Client: Which surface of the target, the regulator of nucleoside diphosphate kinase from Gammaproteobacteria, does this minibinder cover?

Consultant: A largely nonpolar patch formed by strands, loops and short helices, with some polar and charged residues alongside. The structures and the changes in binding are all computed by a model that assesses predicted interfaces, and none is measured.

Client: Here is the target sequence: MQDLTHIPIFVKQSDFQVLSEFLKRNRSEAALDLQSEIDRADIVADSDYKNDFVCIDSTVTFIDLDSSAQTRVMLVMPWQANVTQLKISVLSPIGCALLGLQQGSEIEWPLLNGKVRRLSVLGIEIPDTSNQRSRVASVS

And the starting binder: SYQELLKSFLKFLKKVEKIKNLEEFVKAVIKFFKELLKEGFSEEDIEELLNFFQMFKGKKEFEEFIKELKKQLQ

Predicted starting complex, target first:
């Protein structure tokens, strides 16, 4: 579980508040791992955010540095997760690893065969306000 | 290619999203993997899909999935 040694991570203040409240109520092993990650993060005021590290609701493109395979996912809170739409929970292994990484950061990802894959954050996109206003929650 | 493999897998996952029983879900996954092998995909391609699946599942849920997968393949 030492896949993020010495990599700086950053958390937007609003995300830190939302995650901290969620983690008070969720004591799973994944939640404890996420708590550990955000506890070591540098907290960035929302007004200072420059679209330069992975946040909740970010769309992240990461690349396997060995194969050049690219994957594009959206990092979301657990209740918003949907694998078929590539919306990944911040509690998932990859979601926890991506949160707070700067663009260009590299992480090591363990494979099932015991080898390690190198992944890099290639791009970060924030939601457009028009896209952010999805009416899914208002449909009842 | 990886993108084609991933696209096929995501399409499969959507097709079976209503399956809530672990045994039934794993049975469907095995059938899908066997179809990929018949289409000329490799065992390495199957492993890549498992690594992808590991990224999104919680640790315990993935371990249960793998345990059931091994059980049905023995």
């Amino acid at each position: 579980m030492q896949d993020l040694t010495h990599i700086p991570i950053f958390v937007k203040q609003s995300d830190f508040q939302v995650l901290s409240e969620f983690l008070k109520r969720n004591r799973s092993e994944a939640a404890l791992d996420l708590q550990s990650e955000i506890d070591r993060a540098d907290i960035v005021a929302d007004s200072d955010y420059k679209n330069d590290f992975v946040c909740i609701d970010s769309t992240v493109t990461f690349i396997d540095l060995d194969s050049s395979a690219q994957t594009r996912v959206m990092l979301v809170m657990p209740w918003q997760a949907n694998v078929t739409q590539l919306k990944i929970s911040v509690l998932s292994p990859i979601g926890c690893a991506l949160l707070g990484l700067q663009q260009g950061s590299e992480i090591e990802w363990p494979l099932l065969n015991g080898k390690v894959r190198r992944l890099s954050v290639l791009g970060i996109e924030i939601p457009d306000t028009s896209n952010q206003r999805s009416r899914v929650a208002s449909v009842s | 290619s990886y993108q084609e493999l991933l696209k096929s897998f995501l399409k499969f996952l959507k097709k079976v999203e209503k399956i809530k029983n672990l045994e039934e879900f794993v049975k469907a996954v095995i059938k899908f993997f066997k179809e990929l092998l018949k289409e000329g995909f490799s065992e390495e391609d199957i492993e890549e899909l498992l690594n992808f699946f590991q990224m999104f599942k919680g640790k315990k849920e993935f371990e249960e999935f793998i345990k059931e997968l091994k059980k049905q393949l023995q």

Each trial is made from the best design so far and compared with it. What happens with L50K, in the binder's third helix?

Consultant: It ranks far worse. Binder Leu50 rests against the target's Leu112, and with lysine there the model cannot place the binder reliably. A charge is probably unwelcome beside that greasy side chain.

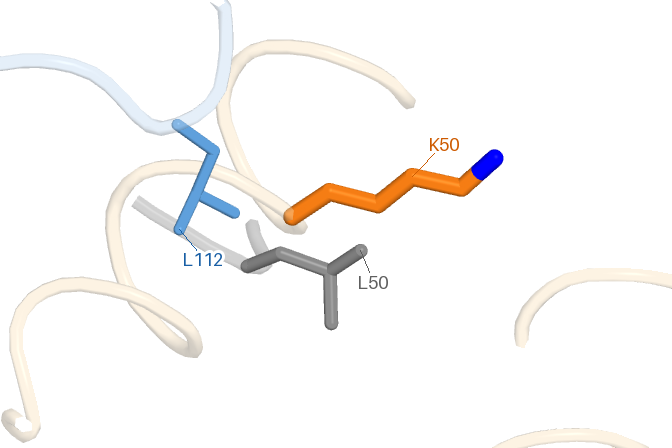
L50K near target Leu112, overlaid on the earlier pose, with the old side chain gray, the new one orange and target residues blue. Here and below, any dashes link polar atoms that lie close in one sampled model; some don't hold up in repeat predictions, and the text doesn't count them.

Client: And L50Y, at the same position?

Consultant: That ranks worse, and the pose is again uncertain. Tyrosine is uncharged but bulkier than leucine and polar at its tip, so it may fit poorly beside target Leu112. Leucine stays.

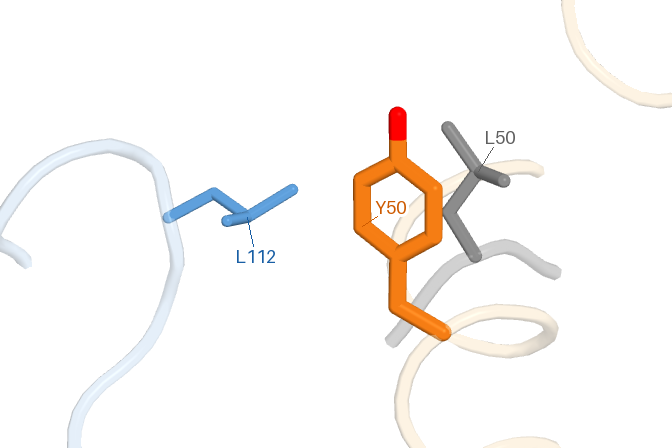
L50Y beside target Leu112.

Client: How do Y2R and F62R fare together?

Consultant: The pair ranks worse, with no dependable pose. Binder Tyr2 lies against target Ala69 and hydrogen-bonds to Thr71, while binder Phe62 touches target Leu112. Both rings give way to flexible, charged chains, and this trial cannot apportion the loss between them.

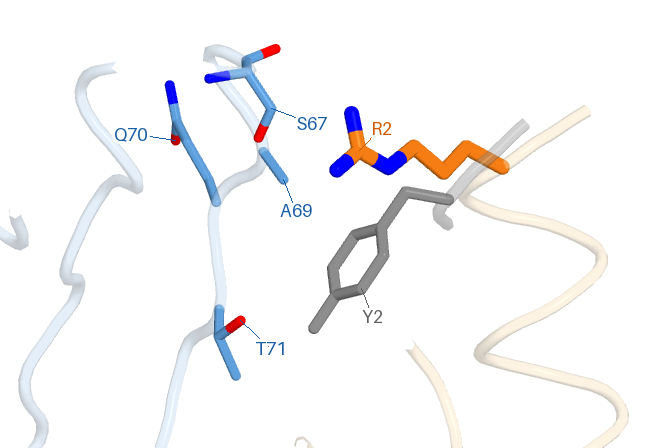
Y2R overlaid on the earlier pose, near target Ala69, Gln70 and Thr71.

Client: What about F52R, in the third helix?

Consultant: The design ranks far worse. Binder Phe52 packs against target Leu86, and arginine leaves the model unsure where the binder sits. A charged group seems a poor substitute for that nonpolar ring.

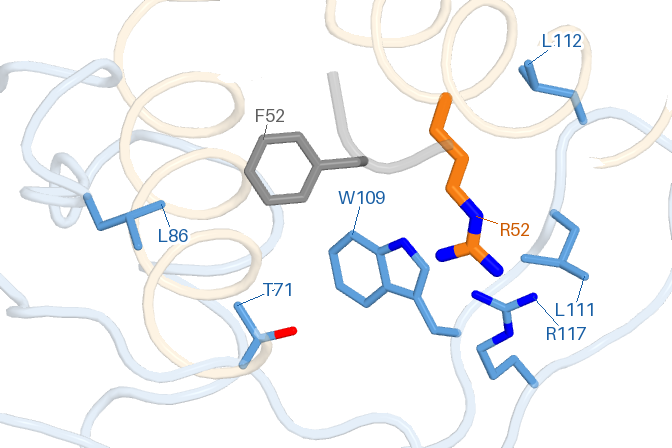
F52R overlaid on the earlier pose, among target Thr71, Leu86, Trp109 and Arg117.

Client: And a neutral residue there, with F52N?

Consultant: Far worse in the ranking too, and no trustworthy pose emerges. Charge therefore cannot be the whole story. Small, polar asparagine presumably fails to cover target Leu86 as the ring does, so Phe52 remains.

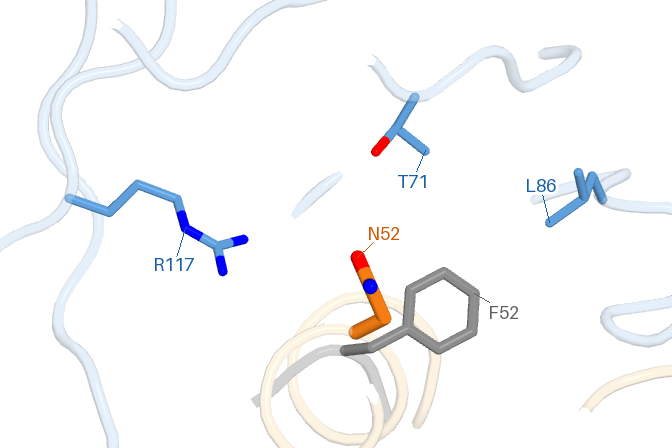
F52N with target Thr71, Leu86 and Arg117.

Client: What does Q54R do, further along that helix?

Consultant: It ranks better and becomes the best design so far. Binder Gln54 only grazes the target's Pro93, Pro110 and Leu112. Arginine lies against Leu112 and hydrogen-bonds to the backbone of Pro110, so its length seems useful, with a stem for packing and a tip for bonding. Binder Glu48 also no longer sits near the like-charged target Asp64, which may help.

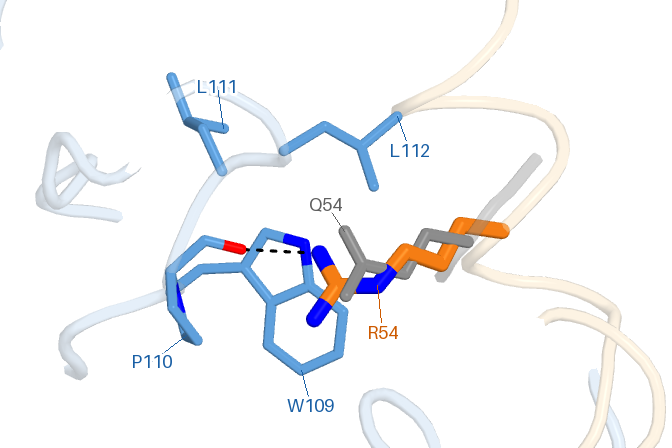
Q54R beside target Trp109, Pro110, Leu111 and Leu112.

Client: With Arg54 in place, how does F56I come out?

Consultant: This swap also ranks better and is carried forward. Binder Phe56 touches the target's Val83, Leu86, Lys87 and Ile88. Isoleucine keeps only Val83 and Ile88, and binder Leu50 loses its contact with target Leu112. Those losses do not explain a gain, though a compact branched chain may sit more comfortably among the target's aliphatic residues.

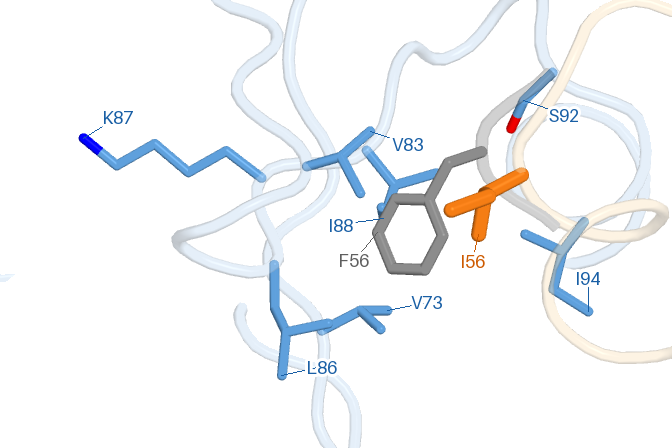
F56I among target Val83, Leu86, Lys87 and Ile88.

Client: What comes of Y2L, at the start of the first helix?

Consultant: It ranks worse. Leucine still meets target Ala69, but has no hydroxyl to form the hydrogen bond that Tyr2 makes with target Thr71. Nonpolar contact alone appears to do only part of tyrosine's job.

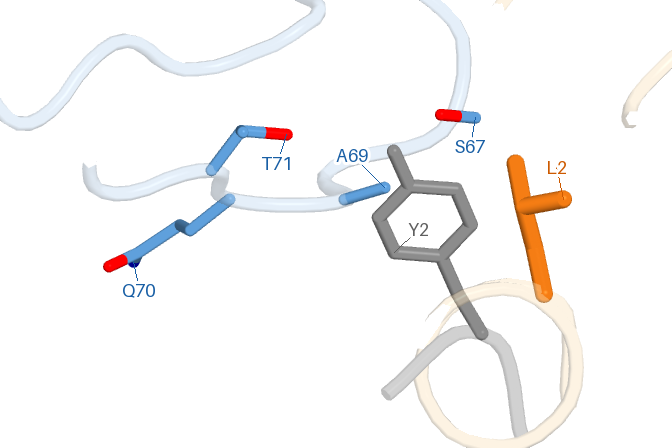
Y2L near target Ala69, Gln70 and Thr71.

Client: And L10R, in the middle of that helix?

Consultant: The ranking gets worse, so Leu10 stays. The leucine contacts the target's Val83 and Leu86. Arginine keeps Leu86 and gains a hydrogen bond to the backbone of Thr84, but gives up Val83. The new bond evidently does not make up for trading nonpolar packing for a charge.

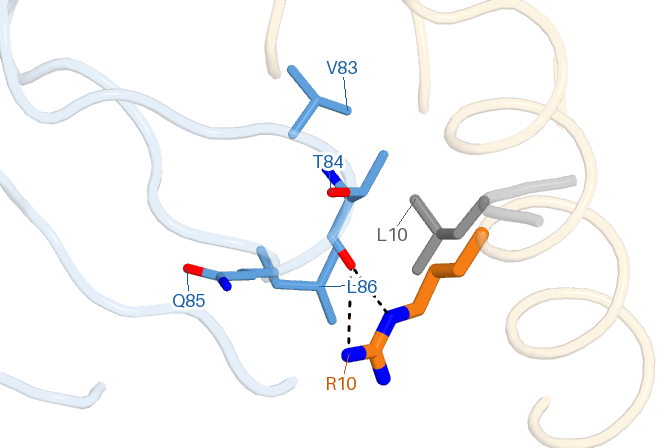
L10R beside target Val83, Thr84 and Leu86.

Client: How about M55Y, in the third helix?

Consultant: That one ranks worse. Binder Met55 nestles against the target's Phe62, Ile94 and Trp109, with a backbone-to-backbone hydrogen bond to Ile94. Tyrosine retains all this and reaches Leu119 too, but the surrounding interface changes. Binder Glu48 picks up target Ser67 and Ala69, and binder Phe52 picks up Thr71. Meanwhile the hydrogen bonds from binder Tyr2, Gln3 and Asn51 to target Thr71, Gln70 and Leu112, respectively, disappear. The rigid ring may shift the binder where flexible methionine adapts.

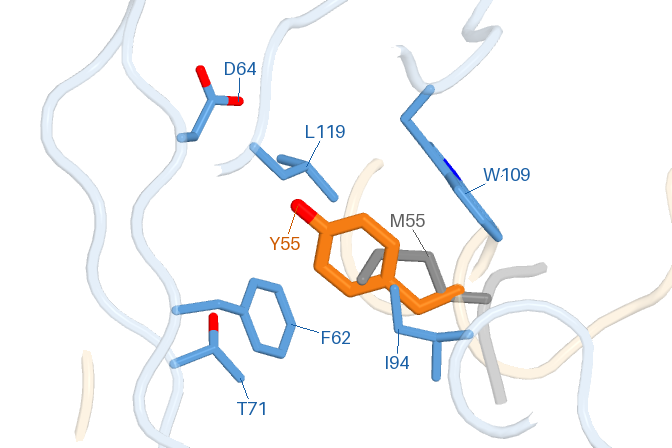
M55Y among target Phe62, Ile94, Trp109 and Leu119.

Client: What is the result for F52V?

Consultant: Valine ranks far worse, and the model finds no convincing placement. It is nonpolar like Phe52, so that property alone is not enough. It may be too short to pack against target Leu86, and its branching is less favorable in a helix.

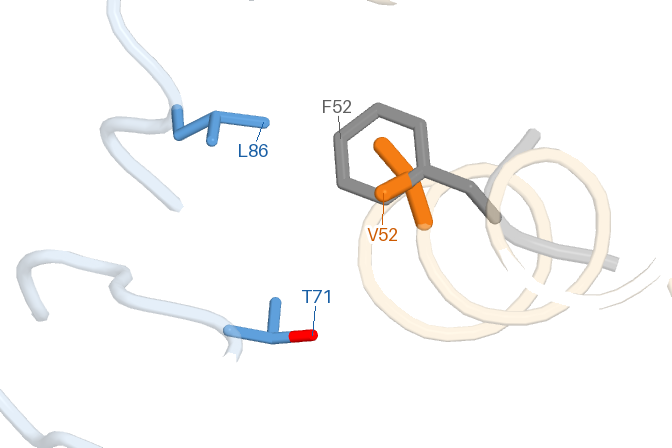
F52V near target Thr71 and Leu86.

Client: And Y2S?

Consultant: It ranks worse. Serine makes no lasting contact with the target, and neighboring binder Gln3 loses its hydrogen bond to the backbone of target Gln70. Taken with the leucine result, this suggests that Tyr2 supplies both a packing surface and a hydroxyl held far enough out to reach target Thr71.

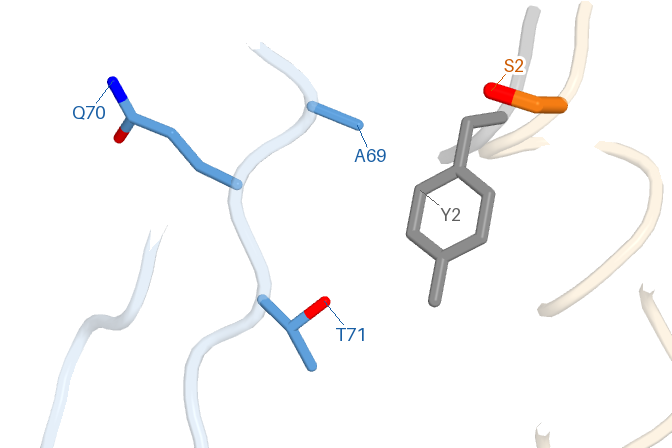
Y2S with target Ala69, Gln70 and Thr71.

Client: What happens when L13M in the first helix comes with N51E in the third?

Consultant: Together they rank better, and both enter the best design so far. Binder Leu13 only brushes the target's Val83 and Thr84, whereas methionine settles against Val83. Glu51 does what Asn51 does, packing against target Leu111 and Leu112 and hydrogen-bonding to the Leu112 backbone. Methionine's reach is a plausible benefit, but neither swap is tried alone, so the credit belongs to the pair.

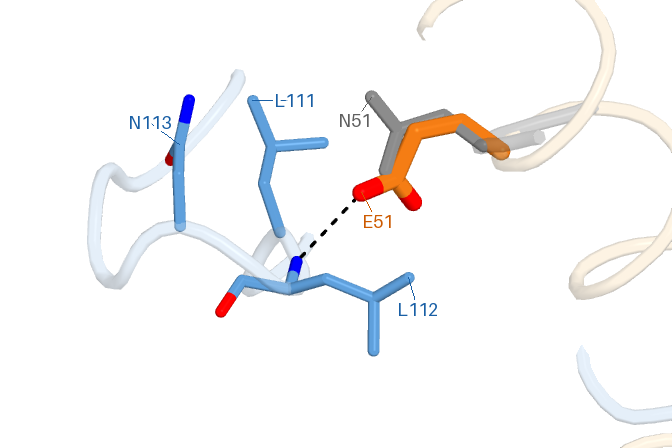
N51E beside target Leu111, Leu112 and Asn113.

Client: How does F52H compare with that design?

Consultant: It ranks far worse, without a reliable pose. Binder Phe52 now touches target Thr71 as well as Leu86. Histidine is aromatic, but smaller and more polar. With arginine, asparagine and valine also faring badly, the likely preference is for a side chain both large and nonpolar.

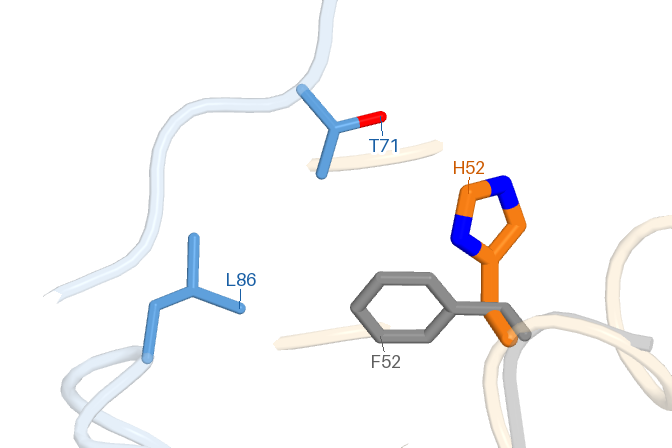
F52H overlaid on the earlier pose, near target Thr71 and Leu86.

Client: What about E51D?

Consultant: Aspartate ranks far worse, and Glu51 is kept. The contacts do not explain it, since both residues pack against target Leu111 and Leu112 and bond to the Leu112 backbone. Length alone is an unlikely cause, because the original asparagine is just as short. Perhaps a charge on so short a stem is awkward beside those leucines.

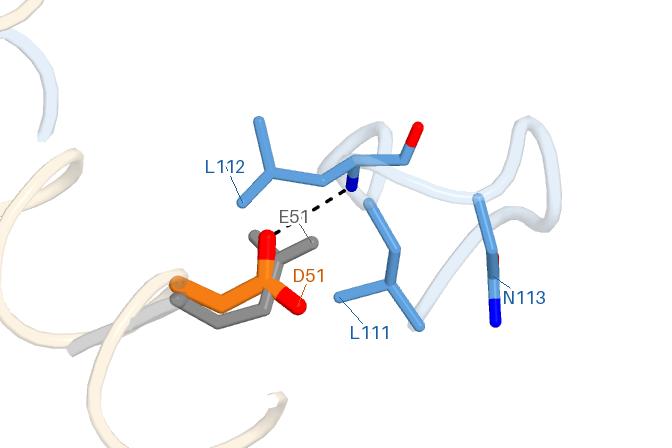
E51D beside target Leu111, Leu112 and Asn113.

Client: And G58V, in the loop after the third helix?

Consultant: This ranks better and gives a new best design so far. Binder Gly58 hardly reaches target Pro93, while valine provides a nonpolar side chain that meets target Leu91. Next door, binder Lys59 gains a salt bridge with target Glu29. The added packing and the charge pair may both contribute.

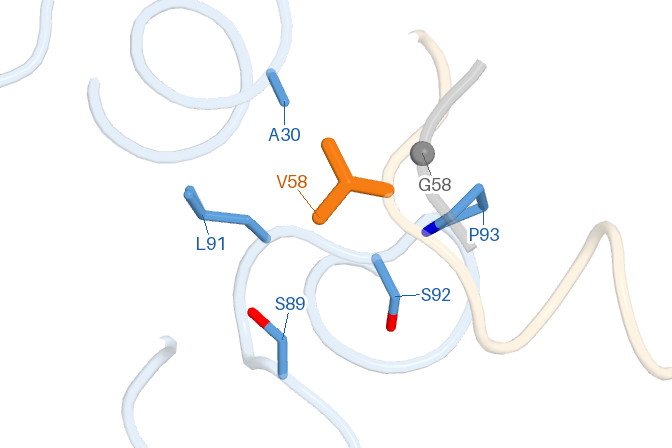
G58V near target Leu91, Ser92 and Pro93.

Client: What do Q3A and E17R do together?

Consultant: They rank far worse, and the binder's placement becomes doubtful. Binder Gln3 hydrogen-bonds to the backbone of target Gln70, which an alanine side chain cannot do. Binder Glu17, in the loop after the first helix, only skims target Thr84, and arginine reverses its charge. Either change could be responsible, and neither is kept.

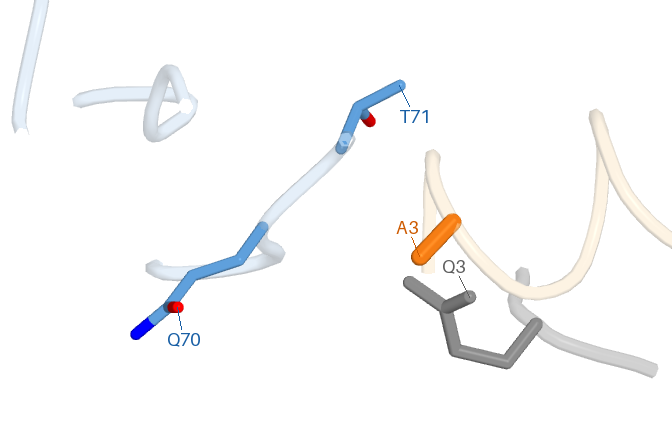
Q3A beside target Gln70 and Thr71.

Client: How does V16I fare, at the end of the first helix?

Consultant: It ranks worse. Neither valine nor isoleucine makes a persistent contact with the target, so the interface offers no explanation. The extra bulk might disturb the binder's own packing.

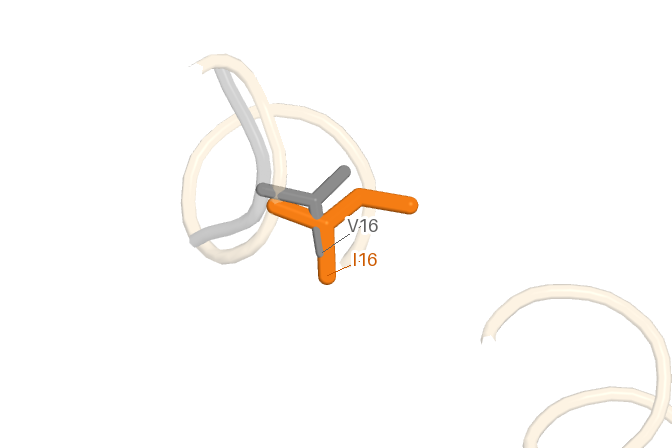
V16I, with no target residue close enough to be drawn.

Client: Which design is best overall?

Consultant: The one carrying L13M, N51E, Q54R, F56I and G58V. It ranks far better than the start, and its predicted interface is confident.

Its sequence is: SYQELLKSFLKFMKKVEKIKNLEEFVKAVIKFFKELLKEGFSEEDIEELLEFFRMIKVKKEFEEFIKELKKQLQ

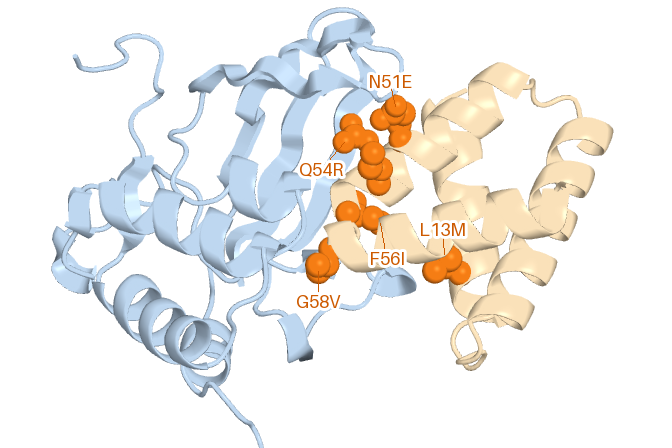
The final complex, with the target pale blue, the binder pale orange and the side chains that differ from the start as orange spheres.

Client: So what does this target want from a binder?

Consultant: The predictions favor well-fitted nonpolar side chains, mainly from the binder's third helix. Binder position 52 wants phenylalanine against target Thr71 and Leu86. Position 55 prefers methionine to tyrosine against target Phe62, Ile94 and Trp109, and position 56 prefers isoleucine to phenylalanine beside target Val83 and Ile88. Binder Leu10 and Met13 extend this cover over target Leu86 and Val83, and binder Val58 adds target Leu91. Leucine is also the best residue tried at binder position 50, although its direct contact is gone by the end.

Around that packing, the predictions favor polar groups with enough reach. Binder Tyr2 bonds to target Thr71, while binder Gln3, Glu51 and Arg54 bond to the target backbone at Gln70, Leu112 and Pro110, respectively. Binder Glu48 and Lys59 pair with target Arg117 and Glu29, though neither is swapped to test its worth.

The changes to avoid in the binder are positive charges at 10, 50 and 52, smaller or more polar residues at 52, tyrosine at 50 or 55, aspartate at 51, isoleucine at 16 and loss of the tyrosine at 2. For this target, the predictions favor a side chain that fits its place over one that merely adds contacts.